# Side-chain swaps in a minibinder against a DinB-like protein

The target is a DinB-like domain-containing protein from Chitinophaga.

Target sequence: MSTTLSQLQEALDNNTRLFLDILDTISPERIHQRPPQSDWSIMECAEHVMMIEEDIANTLHGPVRPIANRAPDSKLPQIQASLLEFTQRLRVVRPVRPEDNHPDIRTFSEAFRHNRNKIKAALADGNLDDECTGHEHPIFGMLTKKEWAYFLIFHTERHLQQINRLETLLS

Starting minibinder: SKISLVEGYEKILAIIKEARKNNPVDIVELSDKVADVIENTEPIPKSPEDAEAAARIYYIATYLDADAD

Modelled complex:
Amino acid sequence: MSTTLSQLQEALDNNTRLFLDILDTISPERIHQRPPQSDWSIMECAEHVMMIEEDIANTLHGPVRPIANRAPDSKLPQIQASLLEFTQRLRVVRPVRPEDNHPDIRTFSEAFRHNRNKIKAALADGNLDDECTGHEHPIFGMLTKKEWAYFLIFHTERHLQQINRLETLLS
Amino acid sequence: SKISLVEGYEKILAIIKEARKNNPVDIVELSDKVADVIENTEPIPKSPEDAEAAARIYYIATYLDADAD
Repeated sequence: MSTTLSQLQEALDNNTRLFLDILDTISPERIHQRPPQSDWSIMECAEHVMMIEEDIANTLHGPVRPIANRAPDSKLPQIQASLLEFTQRLRVVRPVRPEDNHPDIRTFSEAFRHNRNKIKAALADGNLDDECTGHEHPIFGMLTKKEWAYFLIFHTERHLQQINRLETLLS
Repeated sequence: SKISLVEGYEKILAIIKEARKNNPVDIVELSDKVADVIENTEPIPKSPEDAEAAARIYYIATYLDADAD
């Protein structure tokens, strides 16, 4: 299924709106709390998303090459399944906690929108079907601009589900 | 006894290389194996090489989307 730039930018805008609107509903008292069942607070979850998206923004603005030997969206089904279609939860890895880089939701949201604007600009520049060569995904290998953009959307959706679970545990 | 951060990173790279032989990648099995390595790896760097390895392990774990407990 072919995705146009316009469709992708609309998906990103809707994804941005949903993510930031949900964060904006969470009280300041809750956003830094860690329930006993979780290694991360809601804010740490959001900071993790920001860190990944800053890395993706840099990758999308980096060098590219024309796709060869595969369809430019051929990795999307496994990316989507790994992030969203799950009946089996991944075993929890205990990484170093994300840094708490933003003091509140408003400051975070401004930085998040800024980075999303950089991502949209990189997608509008050049060809969505090109592979990004500056950095490969640690799990899935080399991805096209289109595949990186959808990875980012699915990843944010997964962490929205996590944030909703955390909010339920905190209530 | 725990292995060094450099050794842990090398093991994780080998696990990823093996996992990529499957199409699609078995992400559940990959995540379990990486988690086993991280849990058996000394968390505090003892050299600049350890510090670099720690950053690379953190990067991989972040992309595995490690959920909190």

Every structure and binding effect described here comes from computation, and none from experiment.

## 1. What do Ala66Glu and Asp67Glu do together?

Predicted binding is about the same as for the starting design, which remains the reference, meaning the best design so far. Both swaps sit at the end of the binder's third helix. Ala66 only grazes target Trp40 and Val93, whereas Glu66 hydrogen-bonds to target His155 and His159 and forms a salt bridge with Arg158. Glu67, however, gives up the aspartate's links to target Gln162 and Arg165, so gains and losses may cancel.

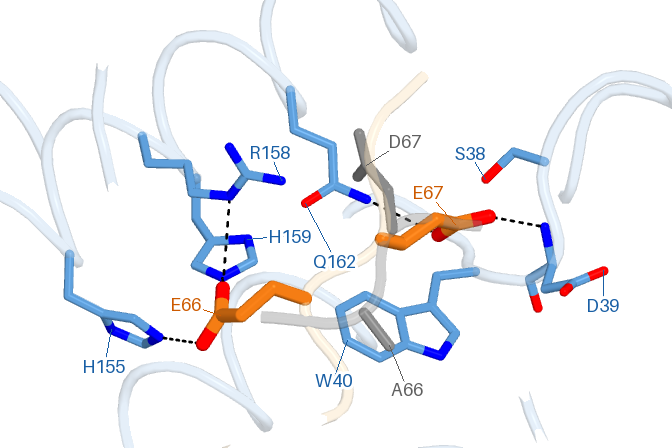
Ala66Glu and Asp67Glu near target His155, Arg158 and His159, with old side chains in gray, new ones in orange and target residues in blue. Dashes in these pictures mark polar contacts in a single prediction; only those that persist from model to model count as bonds in the text.

## 2. Does Asp69Asn make a difference?

This mutant is level with the reference by the score and is not kept. At the binder's tail, Asp69 hardly reaches target Gln37 and Ser38, while the neutral Asn69 rests against target Arg89. Binder Ser31 also loses its hydrogen bond to the backbone of target Arg91.

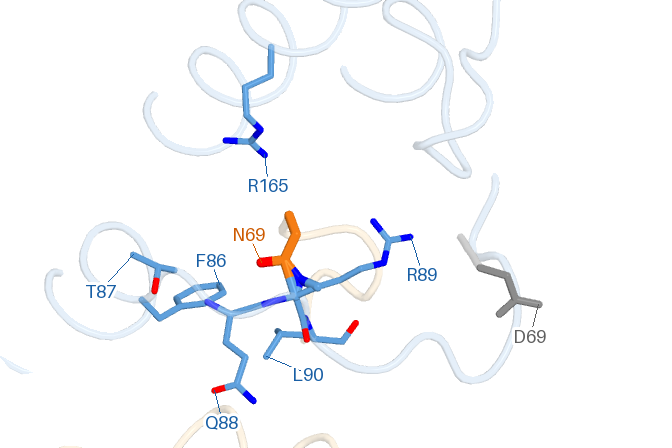
Asp69Asn near target Gln88, Arg89 and Arg165, with the old binder laid onto the new pose.

## 3. How does Asn23Lys with Tyr63Met fare?

The pair makes a poorer predicted binder. Binder loop position 23 goes from brushing target Gln78 to having no lasting contact. Tyr63, on helix 3, fills a pocket lined by target Ile52, His137, Pro138, Trp148 and Phe151, and hydrogen-bonds to Asp55. Methionine touches the same lining but trades that bond for a backbone one to His137. The lost bond is a plausible cost, although neither swap is tested alone.

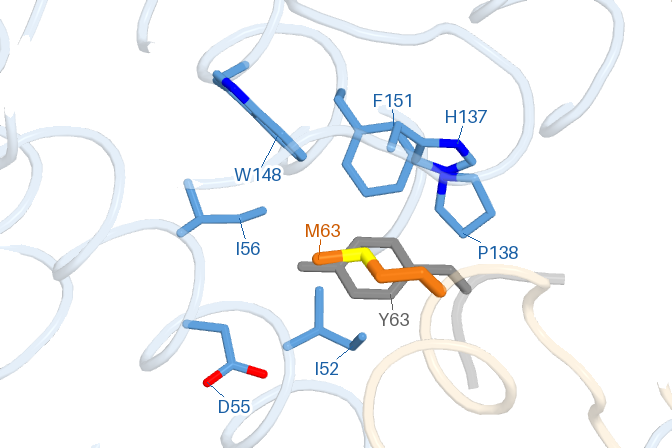
Tyr63Met among target Ile52, Asp55, His137, Trp148 and Phe151.

## 4. What happens with Tyr63Ile?

Predicted binding is weaker. Of the tyrosine's target partners, isoleucine keeps only Pro138, and the hydrogen bond to Asp55 disappears. A short, branched side chain probably cannot reach far enough into this pocket, however hydrophobic it is.

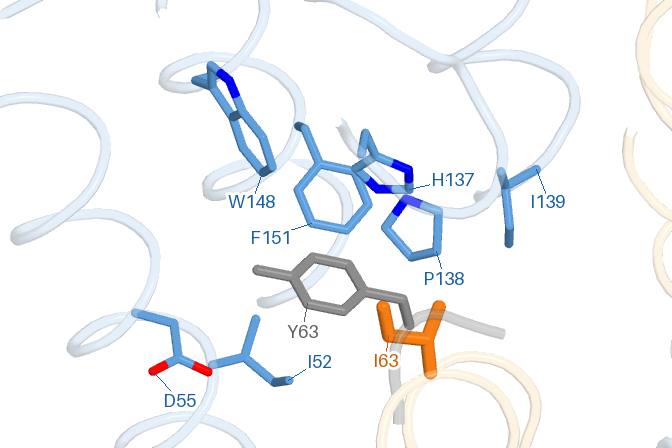
Tyr63Ile with target Ile52, Asp55, Pro138 and Trp148.

## 5. What does Arg20Trp do on helix 1?

The mutant is a far poorer predicted binder. Binder Arg20 hydrogen-bonds to the backbone of target His137, Pro138 and Ile139, a job suited to its long reach and donor-rich tip. With tryptophan, no reliable bound arrangement emerges, so there are no new contacts to inspect. The rigid ring presumably cannot reproduce that grip on the loop.

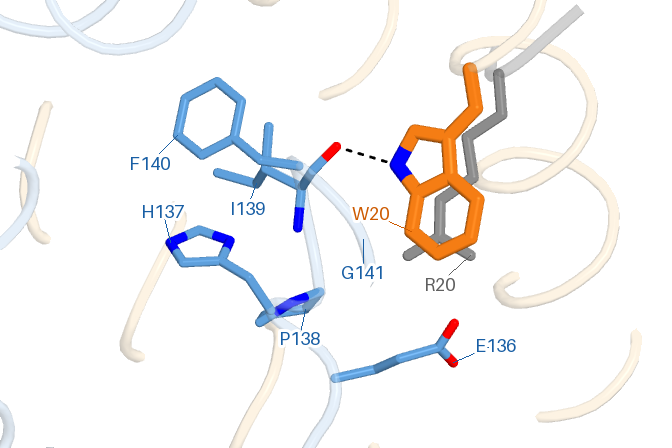
Arg20Trp beside target His137, Pro138 and Ile139.

## 6. How do Tyr58Leu and Tyr63Ser compare with the tyrosines?

Together they are inferior by the score. On helix 3, Leu58 touches target Trp40 in place of Met51 and Val96. Ser63 hydrogen-bonds to target His137 and Ser82 but loses the tyrosine's pocket packing. The binder also shifts, and its Arg20 lets go of target His137 and Pro138. Underfilling the pocket would fit the Tyr63Ile result, though Leu58 may contribute.

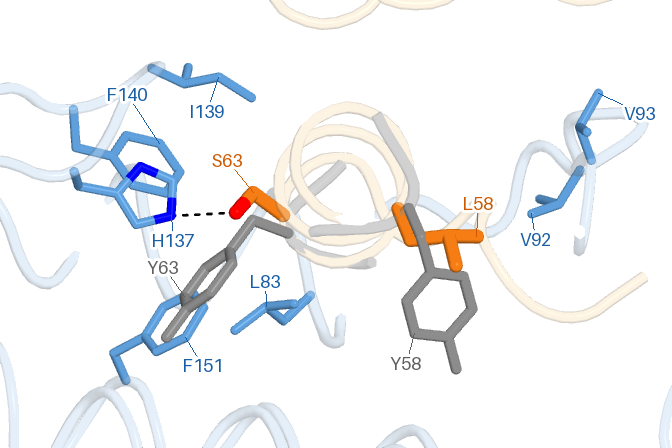
Tyr58Leu and Tyr63Ser with target Val93, His137 and Phe151, the old binder overlaid on the new pose.

## 7. What comes of pairing Arg20His with Leu64Glu?

Predicted binding is much weaker, and again the binder cannot be placed with confidence. Histidine is probably too short to copy the arginine's hydrogen bonds, while glutamate brings a charge to where binder Leu64 meets the nonpolar target Ile139. Either could hurt, but both mutants lacking Arg20 share this fate.

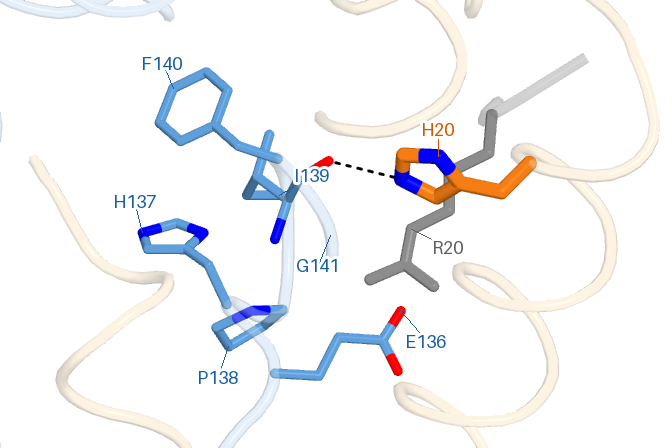
Arg20His beside the target loop from Glu136 to Gly141.

## 8. What is the effect of Tyr63Trp plus Asp65Glu?

This is a poorer predicted binder than the reference. Trp63 retains the pocket contacts and adds target Ile56, but makes no hydrogen bond to Asp55. Binder Asp65 hydrogen-bonds to target His48, His155 and His159 and pairs with Arg158; the longer Glu65 keeps only His48 from that group and leans on Trp40. Lost polar contacts at either position could explain the decline.

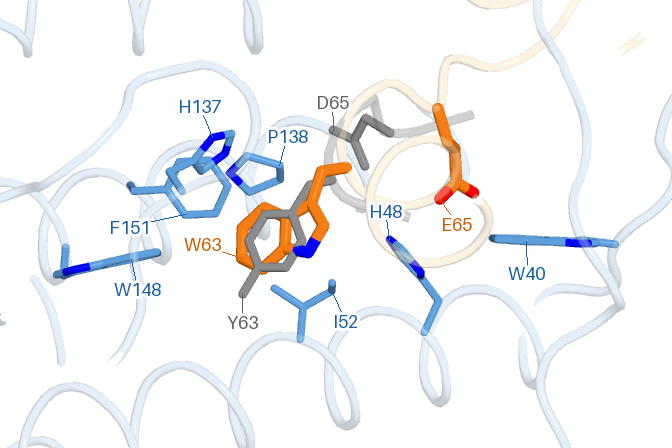
Tyr63Trp and Asp65Glu with target Trp40, His48, Ile52 and Trp148.

## 9. Does Tyr58Trp change anything?

Predicted binding is essentially unchanged, so tyrosine stays. Either ring lies against target Met51 and Val96, and the larger one finds no new partner. This nonpolar patch seems to accept both aromatics about equally.

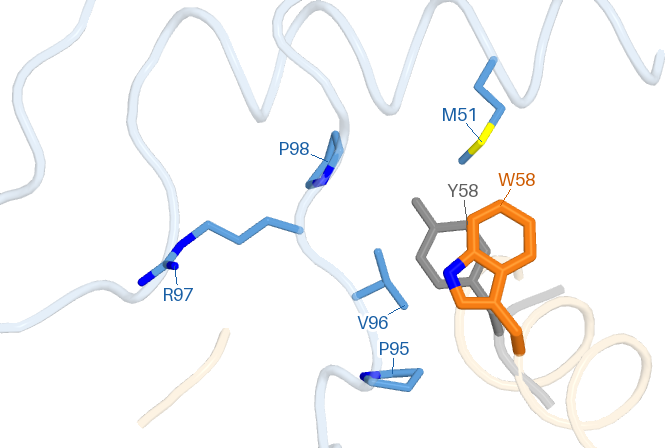
Tyr58Trp next to target Met51 and Val96.

## 10. How does Asp67Phe turn out?

It gives a far better predicted binder and becomes the reference. Asp67 hydrogen-bonds to target Gln162 and forms a salt bridge with Arg165. With phenylalanine the binder settles into a shifted position, the ring nestling among target Ser82, Leu83, Ile139 and Phe140 while its backbone bonds to Arg158.

Burying a ring in this largely hydrophobic site probably repays the lost polar contacts many times over. The shift also gives neighboring binder residues new partners, so earlier lessons may not transfer unchanged.

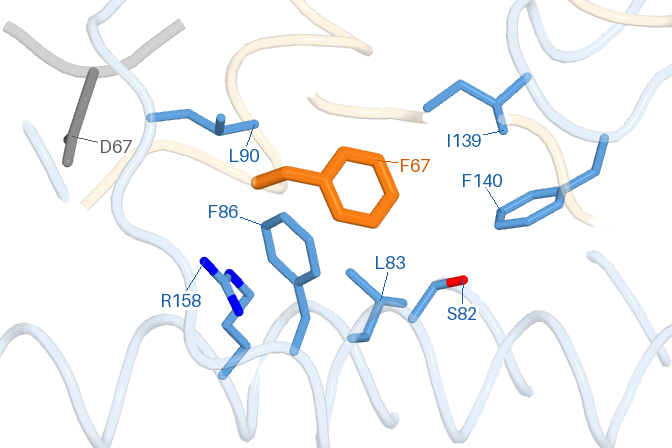
Asp67Phe among target Ser82, Leu83, Ile139 and Phe140, with the old binder laid onto the new pose.

## 11. What do Tyr63Met and Asp69Asn do alongside Phe67?

Predicted binding is stronger, and both swaps join the reference. Met63 keeps most of the pocket contacts, though not those with target Asp55. Asp69 had a salt bridge to target Arg165 and a backbone hydrogen bond to Arg89; Asn69 instead hydrogen-bonds to Arg165 and to the backbone of target Thr87 and Gln88.

Both swaps appeared earlier in mutants that brought no gain. The shifted pose may suit a flexible methionine or a neutral tail better, but their shares cannot be separated.

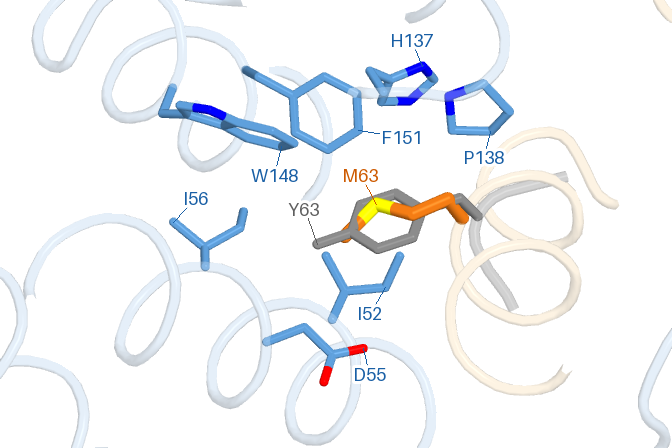
Tyr63Met with target Ile52, Asp55, Pro138, Trp148 and Phe151.

## 12. Does Ala55Glu matter?

By the score it is a tie, and the reference stands. Neither alanine nor glutamate at this helix 3 position makes lasting contact with the target, which likely explains why the added charge goes unnoticed.

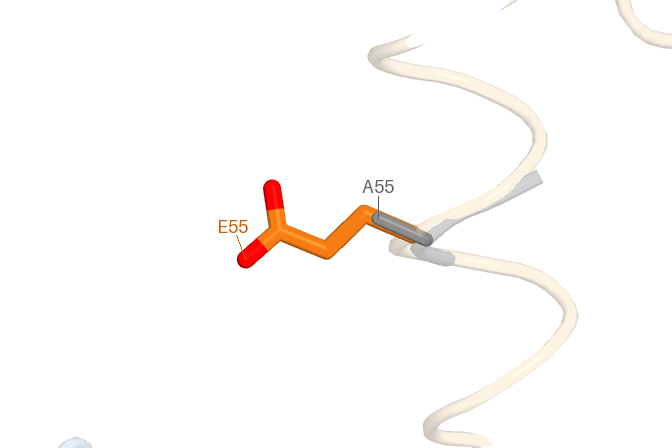
Ala55Glu, with no target residue close enough to be drawn.

## 13. What follows from Asp65His with Ala66Thr?

The mutant is far inferior by the score. In the current pose, binder Asp65 sits against target Trp40, Val92 and Val93 and hydrogen-bonds to the Val93 backbone. Histidine loses that bond, though it gains a backbone one to target His48. Thr66 adds contact with target Ile52 and Phe151 but drops the alanine's backbone bond to His159. This stretch may fit too closely for larger side chains at one or both positions.

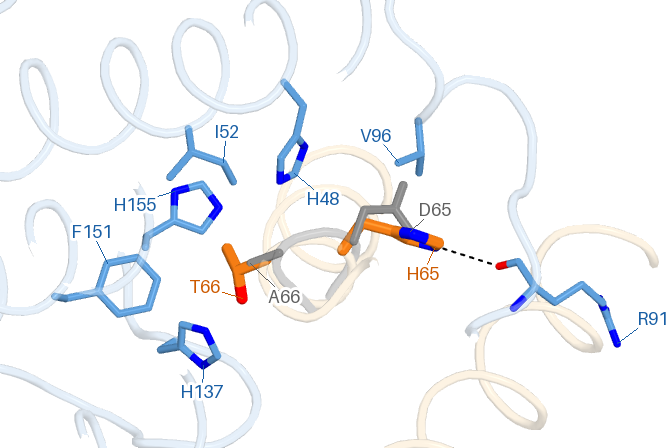
Asp65His and Ala66Thr near target His48, Ile52, Phe151 and His155.

## 14. Where do Leu30Phe and Asp65Gln lead?

They make predicted binding much weaker. On helix 2, Leu30 only skims target Ile139, while Phe30 presses against both Pro138 and Ile139. Gln65 loses the hydrogen bond to the target Val93 backbone, and binder Lys2 ends up near the similarly charged target Arg94. Losing Asp65 is the common thread with mutants 8 and 13, which is suggestive, although each carries a second swap.

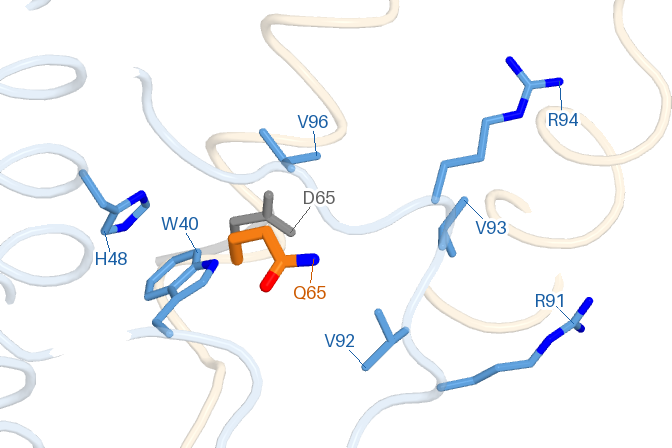
Asp65Gln beside target Trp40, Val92, Val93 and Val96.

## 15. How does Phe67Ile compare?

Isoleucine makes a much poorer predicted binder. It still touches target Leu83, Phe86, Ile139 and Phe140, losing Ser82 but adding Leu90 and His137. Elsewhere, binder Val28 loses target Phe86 and binder Tyr59 loses target Glu136. The contacts alone do not explain so large a drop; perhaps a flat ring fills the site more snugly than a branched chain.

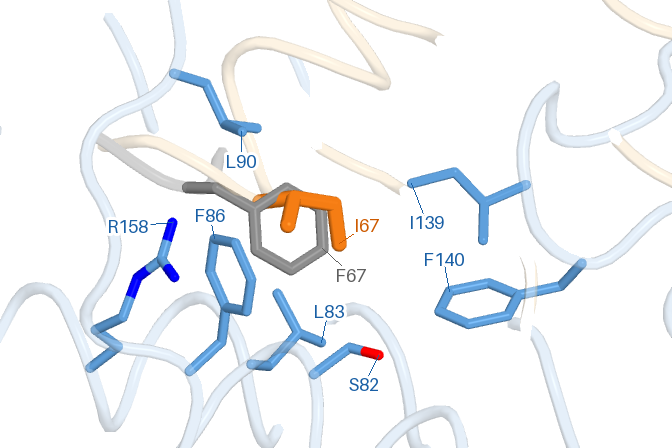
Phe67Ile among target Leu83, Phe86, Ile139 and Phe140.

## 16. What happens with Tyr59Phe and Thr62Arg?

This mutant is superior by the score, and both helix 3 swaps are carried forward. Thr62 touches target Met51 and Ile52, whereas Arg62 keeps Met51 and forms a salt bridge with Asp55, the carboxylate that once bonded to binder Tyr63. Phe59 gives up the tyrosine's contacts with target Glu136, stays against Asp55 and His135, and gains Trp148. The charge pairing and the aromatic contact could each help, and neither is isolated.

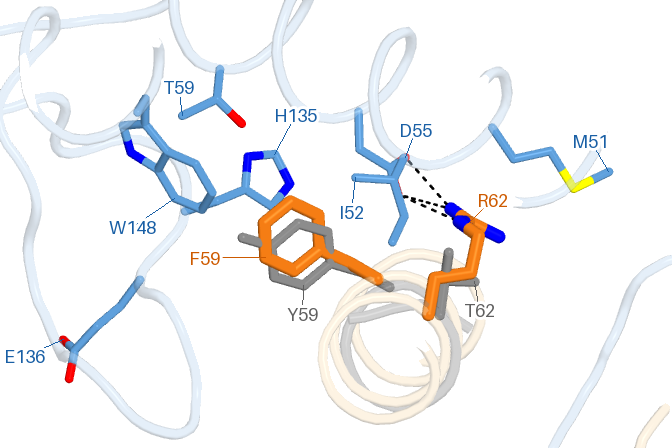
Tyr59Phe and Thr62Arg with target Met51, Asp55, His135 and Trp148.

## 17. What is the effect of Arg56Lys?

Predicted binding holds about steady, and the reference keeps arginine. On helix 3, Arg56 hydrogen-bonds to target His135 and the backbone of Gly134, while lysine finds no stable partner. Those bonds apparently add little, perhaps because water can replace them.

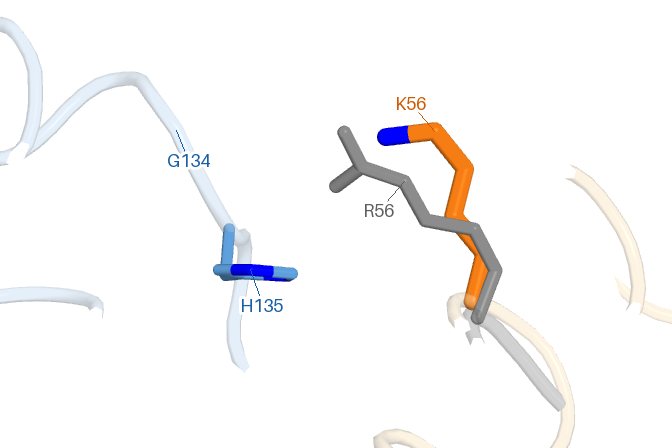
Arg56Lys near target Gly134 and His135.

## 18. How does Val28Ala with Met63Tyr fare?

The result is a far poorer predicted binder. On helix 2, Ala28 keeps the valine's contact with target Phe86 but loses Gln88. Tyr63 touches the same residues as methionine without recovering its old hydrogen bond to target Asp55, and binder Phe59 loses target Trp148. Tyrosine may now crowd the pocket beside binder Phe59 and Arg62, or trimming Val28 may be the costly part.

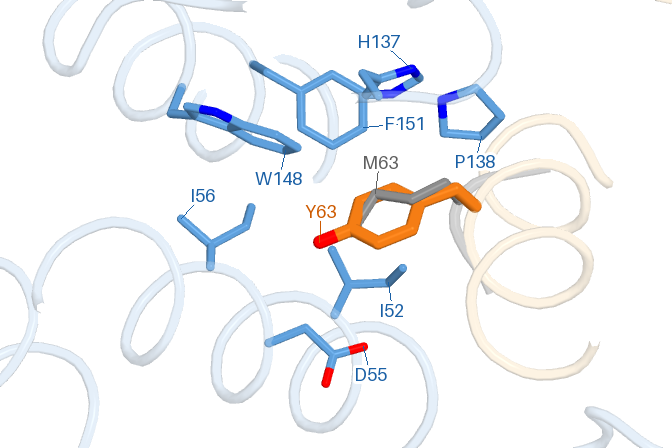
Met63Tyr among target Ile52, Asp55, His137, Trp148 and Phe151.

## What does this target want from a binder?

The best design overall is mutant 16, which carries Tyr59Phe, Thr62Arg, Tyr63Met, Asp67Phe and Asp69Asn. Its predicted binding is far stronger than the starting design's, and its interface is modelled with confidence.

Final minibinder: SKISLVEGYEKILAIIKEARKNNPVDIVELSDKVADVIENTEPIPKSPEDAEAAARIYFIARMLDAFAN

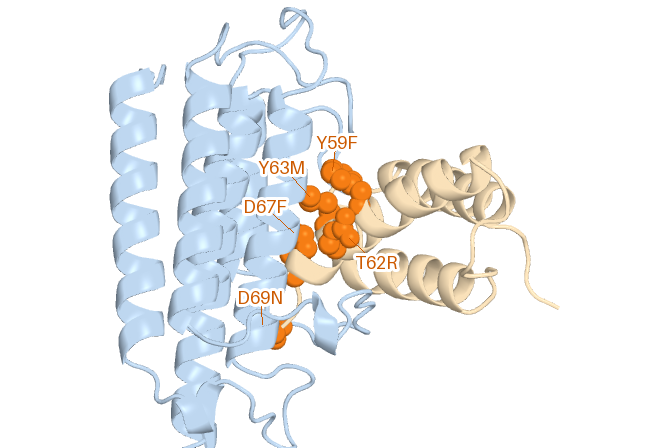
The whole final complex, with the target in pale blue, the binder in pale orange and the side chains that differ from the start as orange spheres.

The predictions favor an interface carried mainly by the binder's third helix. The clearest preference is for phenylalanine at position 67, set among target Leu83, Phe86, Ile139 and Phe140; aspartate and isoleucine both fall far short. Binder position 63 appears to need a side chain long enough to reach target Ile52, Trp148 and Phe151. Tyrosine does best in the starting pose, while methionine features in the best designs with Phe67.

Around these anchors, the evidence comes from paired swaps. It favors binder Arg62 opposite target Asp55, Phe59 beside target Trp148, and a neutral, hydrogen-bonding Asn69 at the tail. It also supports keeping the binder's short acidic Asp65, small Ala66 and nonpolar Val28. On helix 1, Arg20 looks essential in the starting pose and forms a salt bridge with target Glu136 in the final one.

Binder positions 55, 56 and 58 tolerate the single swaps tried. The predictions argue against replacing Arg20, shortening residue 63, enlarging residue 65 or taking the aromatic ring away from position 67.